Scientist: How does the starting design, a 90-residue minibinder, sit on the DUF3006 domain-containing protein from Caryophanon?

Target: MPLTEYTLDRYEHDYAIFLKRPEECEQLLVHRSEMLGTAQAGDICTVIPQNGKFIVQVLSNKTKQVQHQAEDLLAKLRNKKKRT

Starting binder: NKRFLARLRRVKKHLKRYRRKTSDEEDKELVDEAIDALDIIEEAEEEGEELDDDYLFEALDKFYVMYKRNPGFRSIILQFLELLEEAMDQ

Predicted complex (target, then binder):
Amino acid sequence: MPLTEYTLDRYEHDYAIFLKRPEECEQLLVHRSEMLGTAQAGDICTVIPQNGKFIVQVLSNKTKQVQHQAEDLLAKLRNKKKRT
Amino acid sequence: NKRFLARLRRVKKHLKRYRRKTSDEEDKELVDEAIDALDIIEEAEEEGEELDDDYLFEALDKFYVMYKRNPGFRSIILQFLELLEEAMDQ
Repeated sequence: MPLTEYTLDRYEHDYAIFLKRPEECEQLLVHRSEMLGTAQAGDICTVIPQNGKFIVQVLSNKTKQVQHQAEDLLAKLRNKKKRT
Repeated sequence: NKRFLARLRRVKKHLKRYRRKTSDEEDKELVDEAIDALDIIEEAEEEGEELDDDYLFEALDKFYVMYKRNPGFRSIILQFLELLEEAMDQ
């Protein structure tokens, strides 16, 4: 995978707060006026700096895949609780 | 395991960041309980002690509520759940 992926954590005033995947420990702040593309909180995106702007593309399949994986694992772990 | 502790500490750091920024008291309580669970797992791993799974299951329910309320947690919740699974299997 050649492009760096981010999770859009939230919007604060005029800034989008992206967290660098997979660790989500580093923030990338993008002013909305410099943002080309749209995303919602929770979306996994590529964010590419270009000519003083940031090109944001939502990775819809990966966003859905990660959500599904988390829900499946949660169900699996809750089933372990019933066994003990 | 150093890799496990590093992953755990990253998740804890994310939760602490979220706790500072939210104004919702119910979210703060849920985050605090999740952090407490990670602290217990971390201490047990560092000292080589076994864990009482009952506490971890309570934290799991709280984390599920946070996940449903906060879509920005989607990828970090998976990492938390993987940490819990590893802790419960050992």

Colleague: Binder helices 3 and 4 lie against a target helix bearing A70, L73, L74 and L77, followed by basic R78, K80 and K81. Binder helix 1 reaches target R10, E24 and C25. These structures are predictions, and every verdict on binding is computed from their interfaces, not measured.

Scientist: What does the binder substitution F63→L do?

Colleague: The predicted effect is negative. The mutant has no reliable pose, though F63 makes no steady target contact. Its ring may support helix 3 from within the binder.

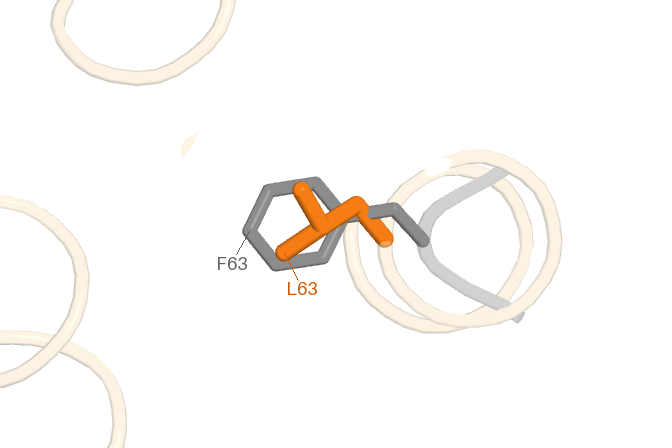
F63→L overlaid on the earlier pose, with the old side chain gray, the new one orange and no target residue (blue in later views) near enough to draw. Dashes in these pictures mark polar contacts in a single prediction; the discussion ignores those that don't recur across predictions.

Scientist: And R17→Y + K21→G + Y67→F + I77→V?

Colleague: Positive in the prediction, so this becomes the parent sequence. In helix 1, Y17 meets target Q27, while G21 removes a positive charge beside target R10. F67 gives up a hydrogen bond to target Q67's backbone but adds nonpolar contact with L74. Position 77 still makes no steady contact. No single substitution can take the credit.

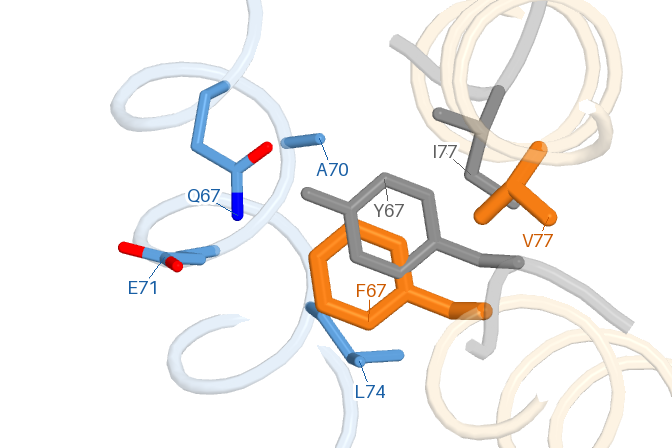
Y67→F and I77→V with target Q67, A70, E71 and L74.

Scientist: What about F57→Y, in helix 3?

Colleague: The predicted effect is neutral, so F57 stays. Phenylalanine rests against target K81, and tyrosine against both K80 and K81. Either ring seems to suit the lysines' hydrocarbon stems.

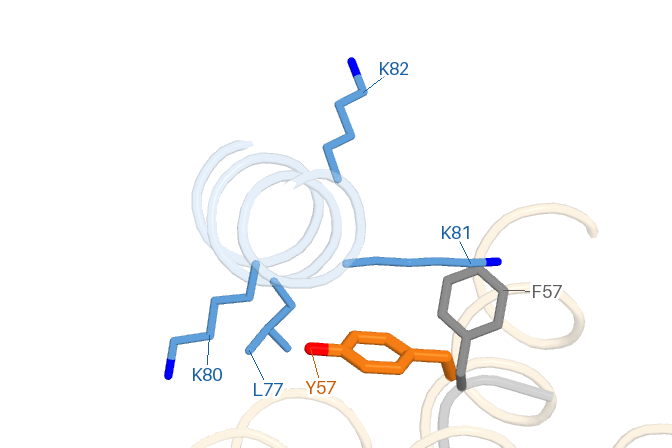
F57→Y with target L77, K80, K81 and K82.

Scientist: R10→K, in helix 1?

Colleague: Essentially no predicted change, and R10 is retained. Lysine keeps arginine's contact with target C25 and adds a salt bridge to E23, but exposed ion pairs often contribute little.

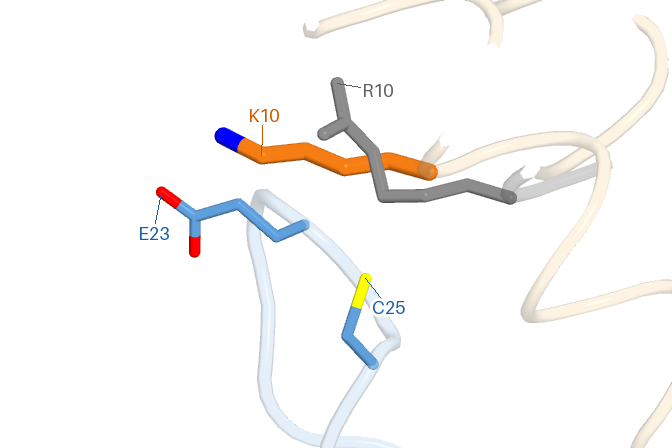
R10→K with target E23 and C25.

Scientist: How does L60→P fare?

Colleague: Its predicted effect is negative. Leucine lies against target L77 and R78, whereas proline reaches only L77. Lacking a backbone NH, proline may also distort helix 3.

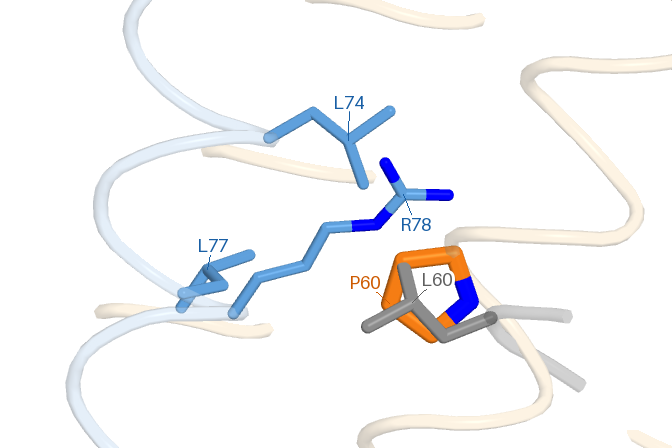
L60→P with target L74, L77 and R78.

Scientist: Take H14→I + G72→M + L81→Y + E82→M.

Colleague: Strongly negative, with no dependable pose predicted. Isoleucine cannot make H14's hydrogen bond to target D9, and tyrosine may crowd the patch of target A70, L73, L74 and L77 that L81 covers. G72 and E82 only graze the target. The cause remains unresolved.

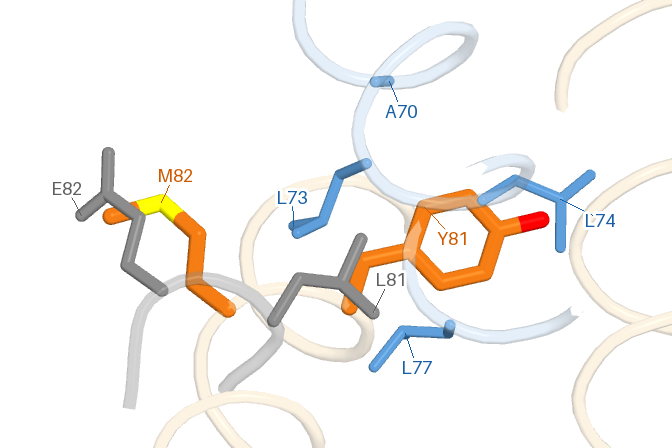
L81→Y and E82→M with target A70, L73, L74 and L77.

Scientist: And H14→W + L60→G + P71→V + Q79→E?

Colleague: The predicted effect is large and negative, again without a settled pose. Glycine strips away L60's packing, tryptophan replaces target D9's histidine partner, and glutamate puts like charge where Q79 hydrogen-bonds to target E24. P71 only brushes the target. Any of these could contribute.

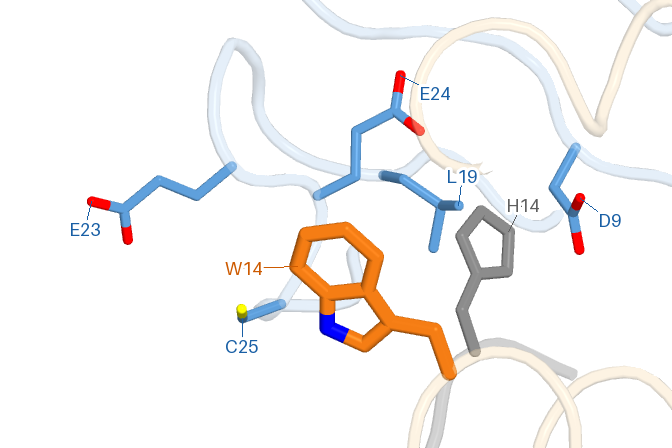
H14→W with target D9, L19, E23, E24 and C25.

Scientist: What happens with Y18→F?

Colleague: It comes out neutral in the prediction, leaving Y18 in place. The helix 1 ring loses contact with target D9 but stays against R10, suggesting the hydroxyl is dispensable.

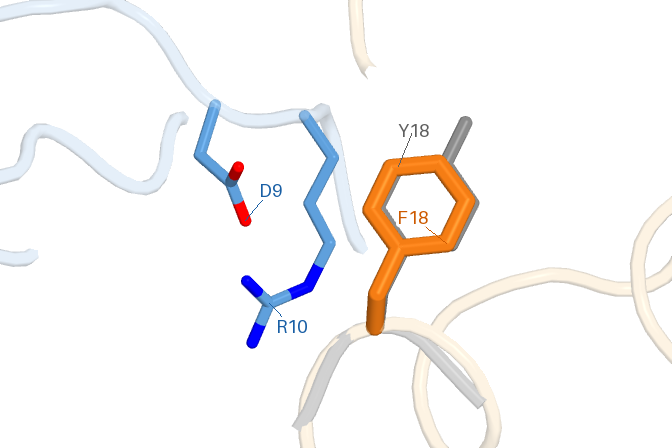
Y18→F with target D9 and R10.

Scientist: Y17→F + D53→Y + Y64→W + L84→G?

Colleague: A sharply negative predicted effect, with no trustworthy pose. Tryptophan may fit poorly where Y64 meets target L74 and R78, and glycine removes the side chain touching target L77. Y17 contacts target Q27, while D53 has no steady partner. Their effects cannot be separated.

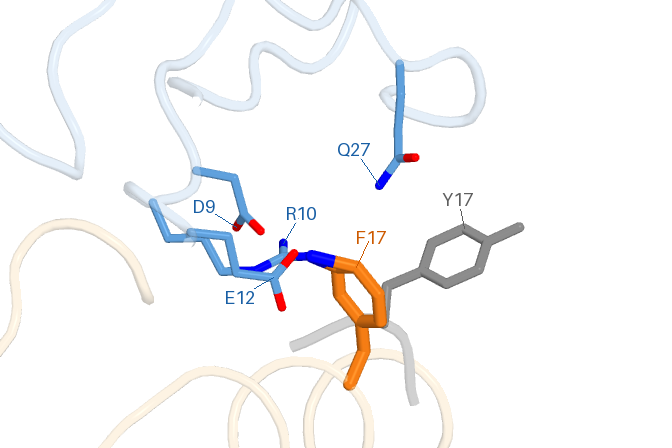
Y17→F with target D9, R10, E12 and Q27.

Scientist: What of L81→A, in helix 4?

Colleague: The predicted effect is positive, making this the parent sequence. Leucine touches target A70, L73, L74 and L77, alanine only L73. However, binder R74 now hydrogen-bonds to target G42's backbone, and binder F67 gains contact with target Q67, though a few other contacts go. The smaller side chain may let the helices settle more comfortably.

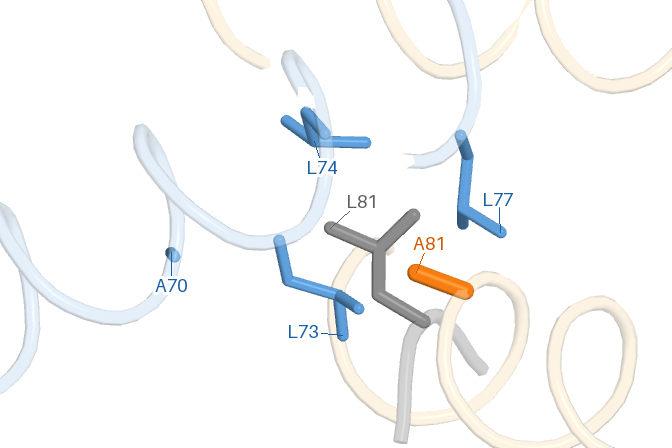
L81→A with target A70, L73, L74 and L77.

Scientist: And nearby, L78→I?

Colleague: Strongly positive in the prediction, so it joins the parent sequence. Both isomers sit against target A70, and binder R74 regains contact with target Q67. Isoleucine's branching near the backbone may fit better, but the contacts alone don't explain so large a gain.

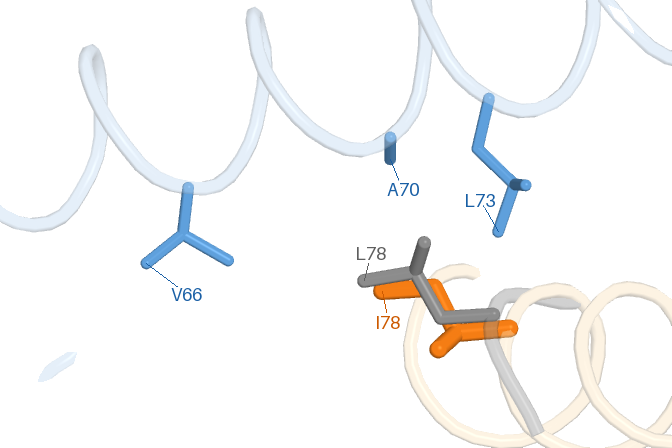
L78→I with target V66, A70 and L73.

Scientist: How about Y64→H + F67→Y + P71→F + E82→Q?

Colleague: Together they have a large negative predicted effect. H64 keeps target R78 but loses L74, Y67 loses target Q67, F71 picks it up, and Q82 still only grazes target L73. Poorer cover of L74 is one possible cause among several.

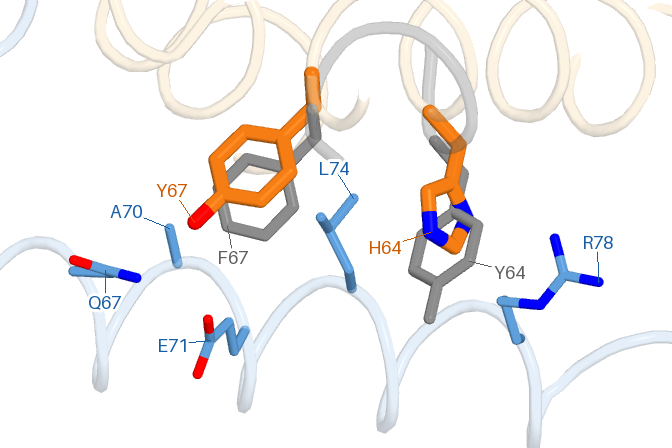
F67→Y and Y64→H with target Q67, A70, E71, L74 and R78.

Scientist: What does Y64→E do alone?

Colleague: The predicted effect is heavily negative. Glutamate still touches target L74 and R78, even forming a salt bridge with R78, but binder D61 loses its bridge to target K81. A charged group probably substitutes poorly for a broad ring beside leucine.

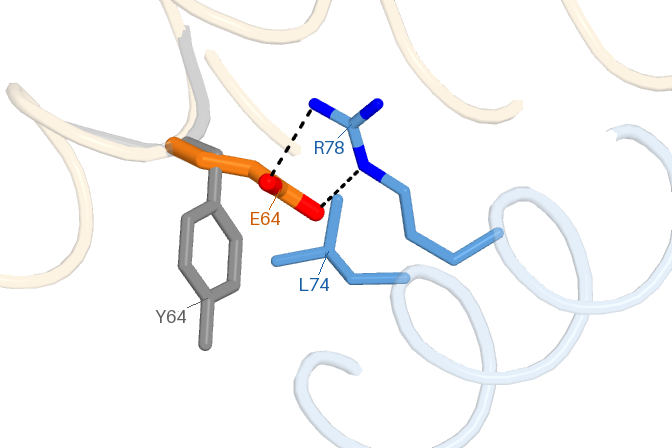
Y64→E with target L74 and R78.

Scientist: Consider F57→D + P71→F + R74→L + V77→L.

Colleague: Very negative, and no pose is predicted with confidence. Leucine cannot reproduce R74's hydrogen bonds to target G42 and Q67, and aspartate removes the ring against target K80 and K81. Positions 71 and 77 also gain bulk, the latter beside target L74, so no one culprit emerges.

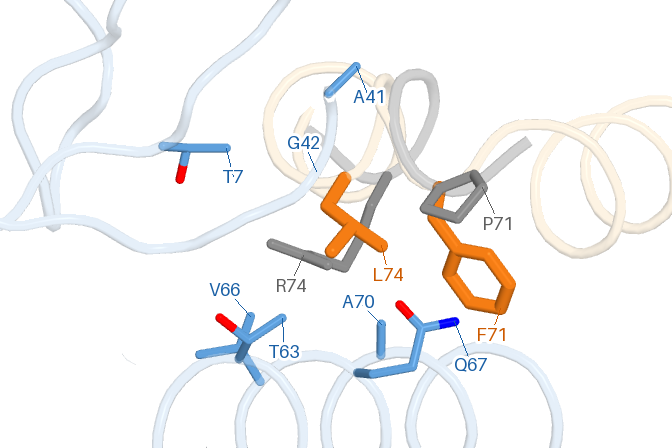
R74→L and P71→F overlaid on the earlier pose, with target A41, G42, V66, Q67 and A70.

Scientist: And F57→I + L60→I + Y64→I + L84→V?

Colleague: Here the prediction shows a large negative effect. Positions 60, 64 and 84 keep their partners, while I57 trades target K80 for R78. Salt bridges to target K76, K80 and K81 vanish, though one forms to R78. So many beta-branched residues may disturb the helices or their fit.

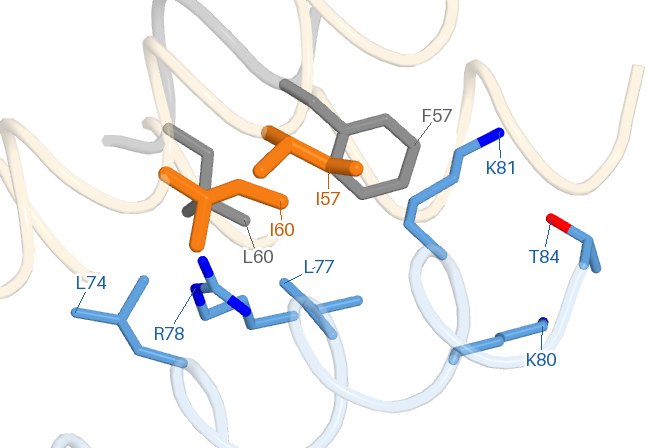
L60→I and F57→I with target L74, L77, R78, K80 and K81.

Scientist: S75→T, in helix 4?

Colleague: That has a negative predicted effect. Threonine preserves serine's hydrogen bond to target E24 and adds packing against L19 and E24. The extra methyl may crowd a snug site.

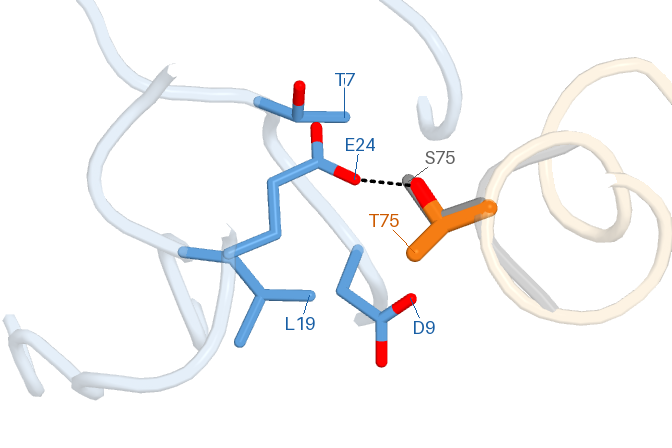
S75→T with target T7, D9, L19 and E24.

Scientist: What about E82→W?

Colleague: The effect is predicted to be strongly negative. Tryptophan presses against target L73, which glutamate only skims, but binder Y18 loses target R10 and binder R20 loses its salt bridge to target E12. The bulky ring may push the binder out of position.

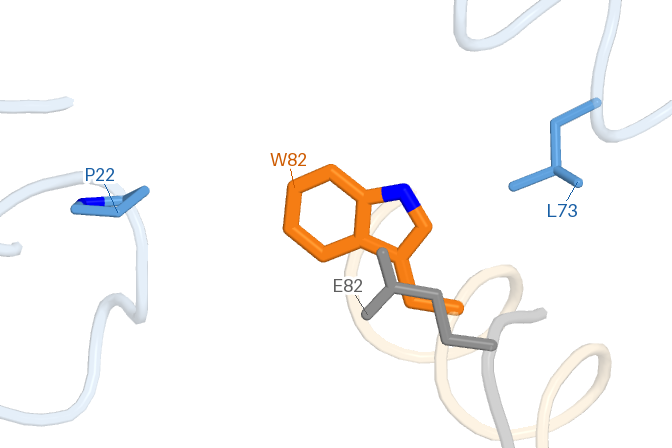
E82→W with target P22 and L73.

Scientist: And F57→E?

Colleague: Steeply negative in the prediction. Glutamate touches target K81 but loses K80, and binder D61's salt bridge moves from K81 to R78. Since tyrosine is tolerated here, aromatic packing appears more useful than opposite charge.

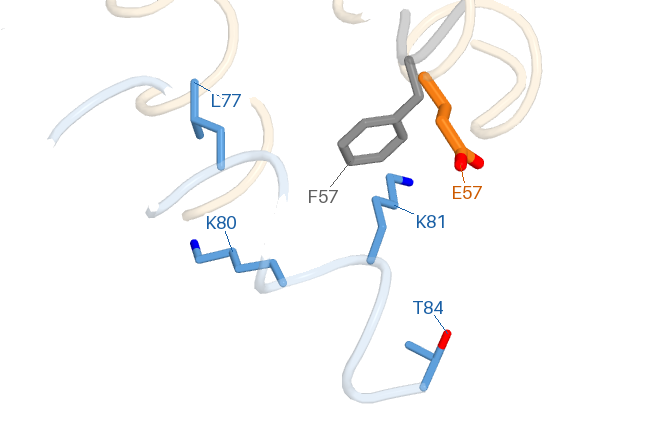
F57→E with target L77, K80 and K81.

Scientist: Which design comes out best overall?

Colleague: The one carrying R17→Y + K21→G + Y67→F + I77→V + L78→I + L81→A. Its interface is confidently modelled, and its predicted binding is far better than the starting design's.

Final binder: NKRFLARLRRVKKHLKYYRRGTSDEEDKELVDEAIDALDIIEEAEEEGEELDDDYLFEALDKFYVMFKRNPGFRSIVIQFAELLEEAMDQ

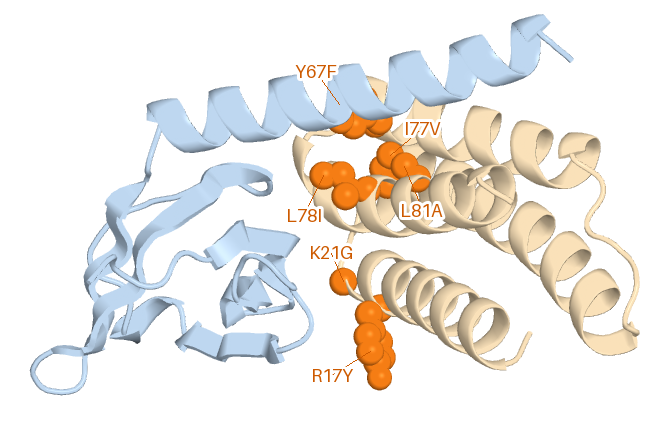
The final complex, with the target pale blue, the binder pale orange and side chains differing from the start as orange spheres.

Scientist: So what does this target want from a binder?

Colleague: The predictions favor well-fitted nonpolar cover along its helix. On binder helix 3, that means aromatic rings at 57 against the target lysines and at 64 against target L74 and R78, with L60 and F67 alongside. On helix 4, they favor isoleucine at 78 over target A70 and a small alanine at 81 by target L73.

Polar contacts surround this core. Binder H14 hydrogen-bonds to target D9, R74 to target G42 and Q67, and S75 to target E24, while binder D61, E85 and D89 pair with target lysines. Most of these are not tested individually.

The predictions disfavor glutamate at 57 or 64, proline at 60, leucine at 63, threonine at 75 and tryptophan at 82. Here, side-chain fit appears to matter more than an extra contact or salt bridge.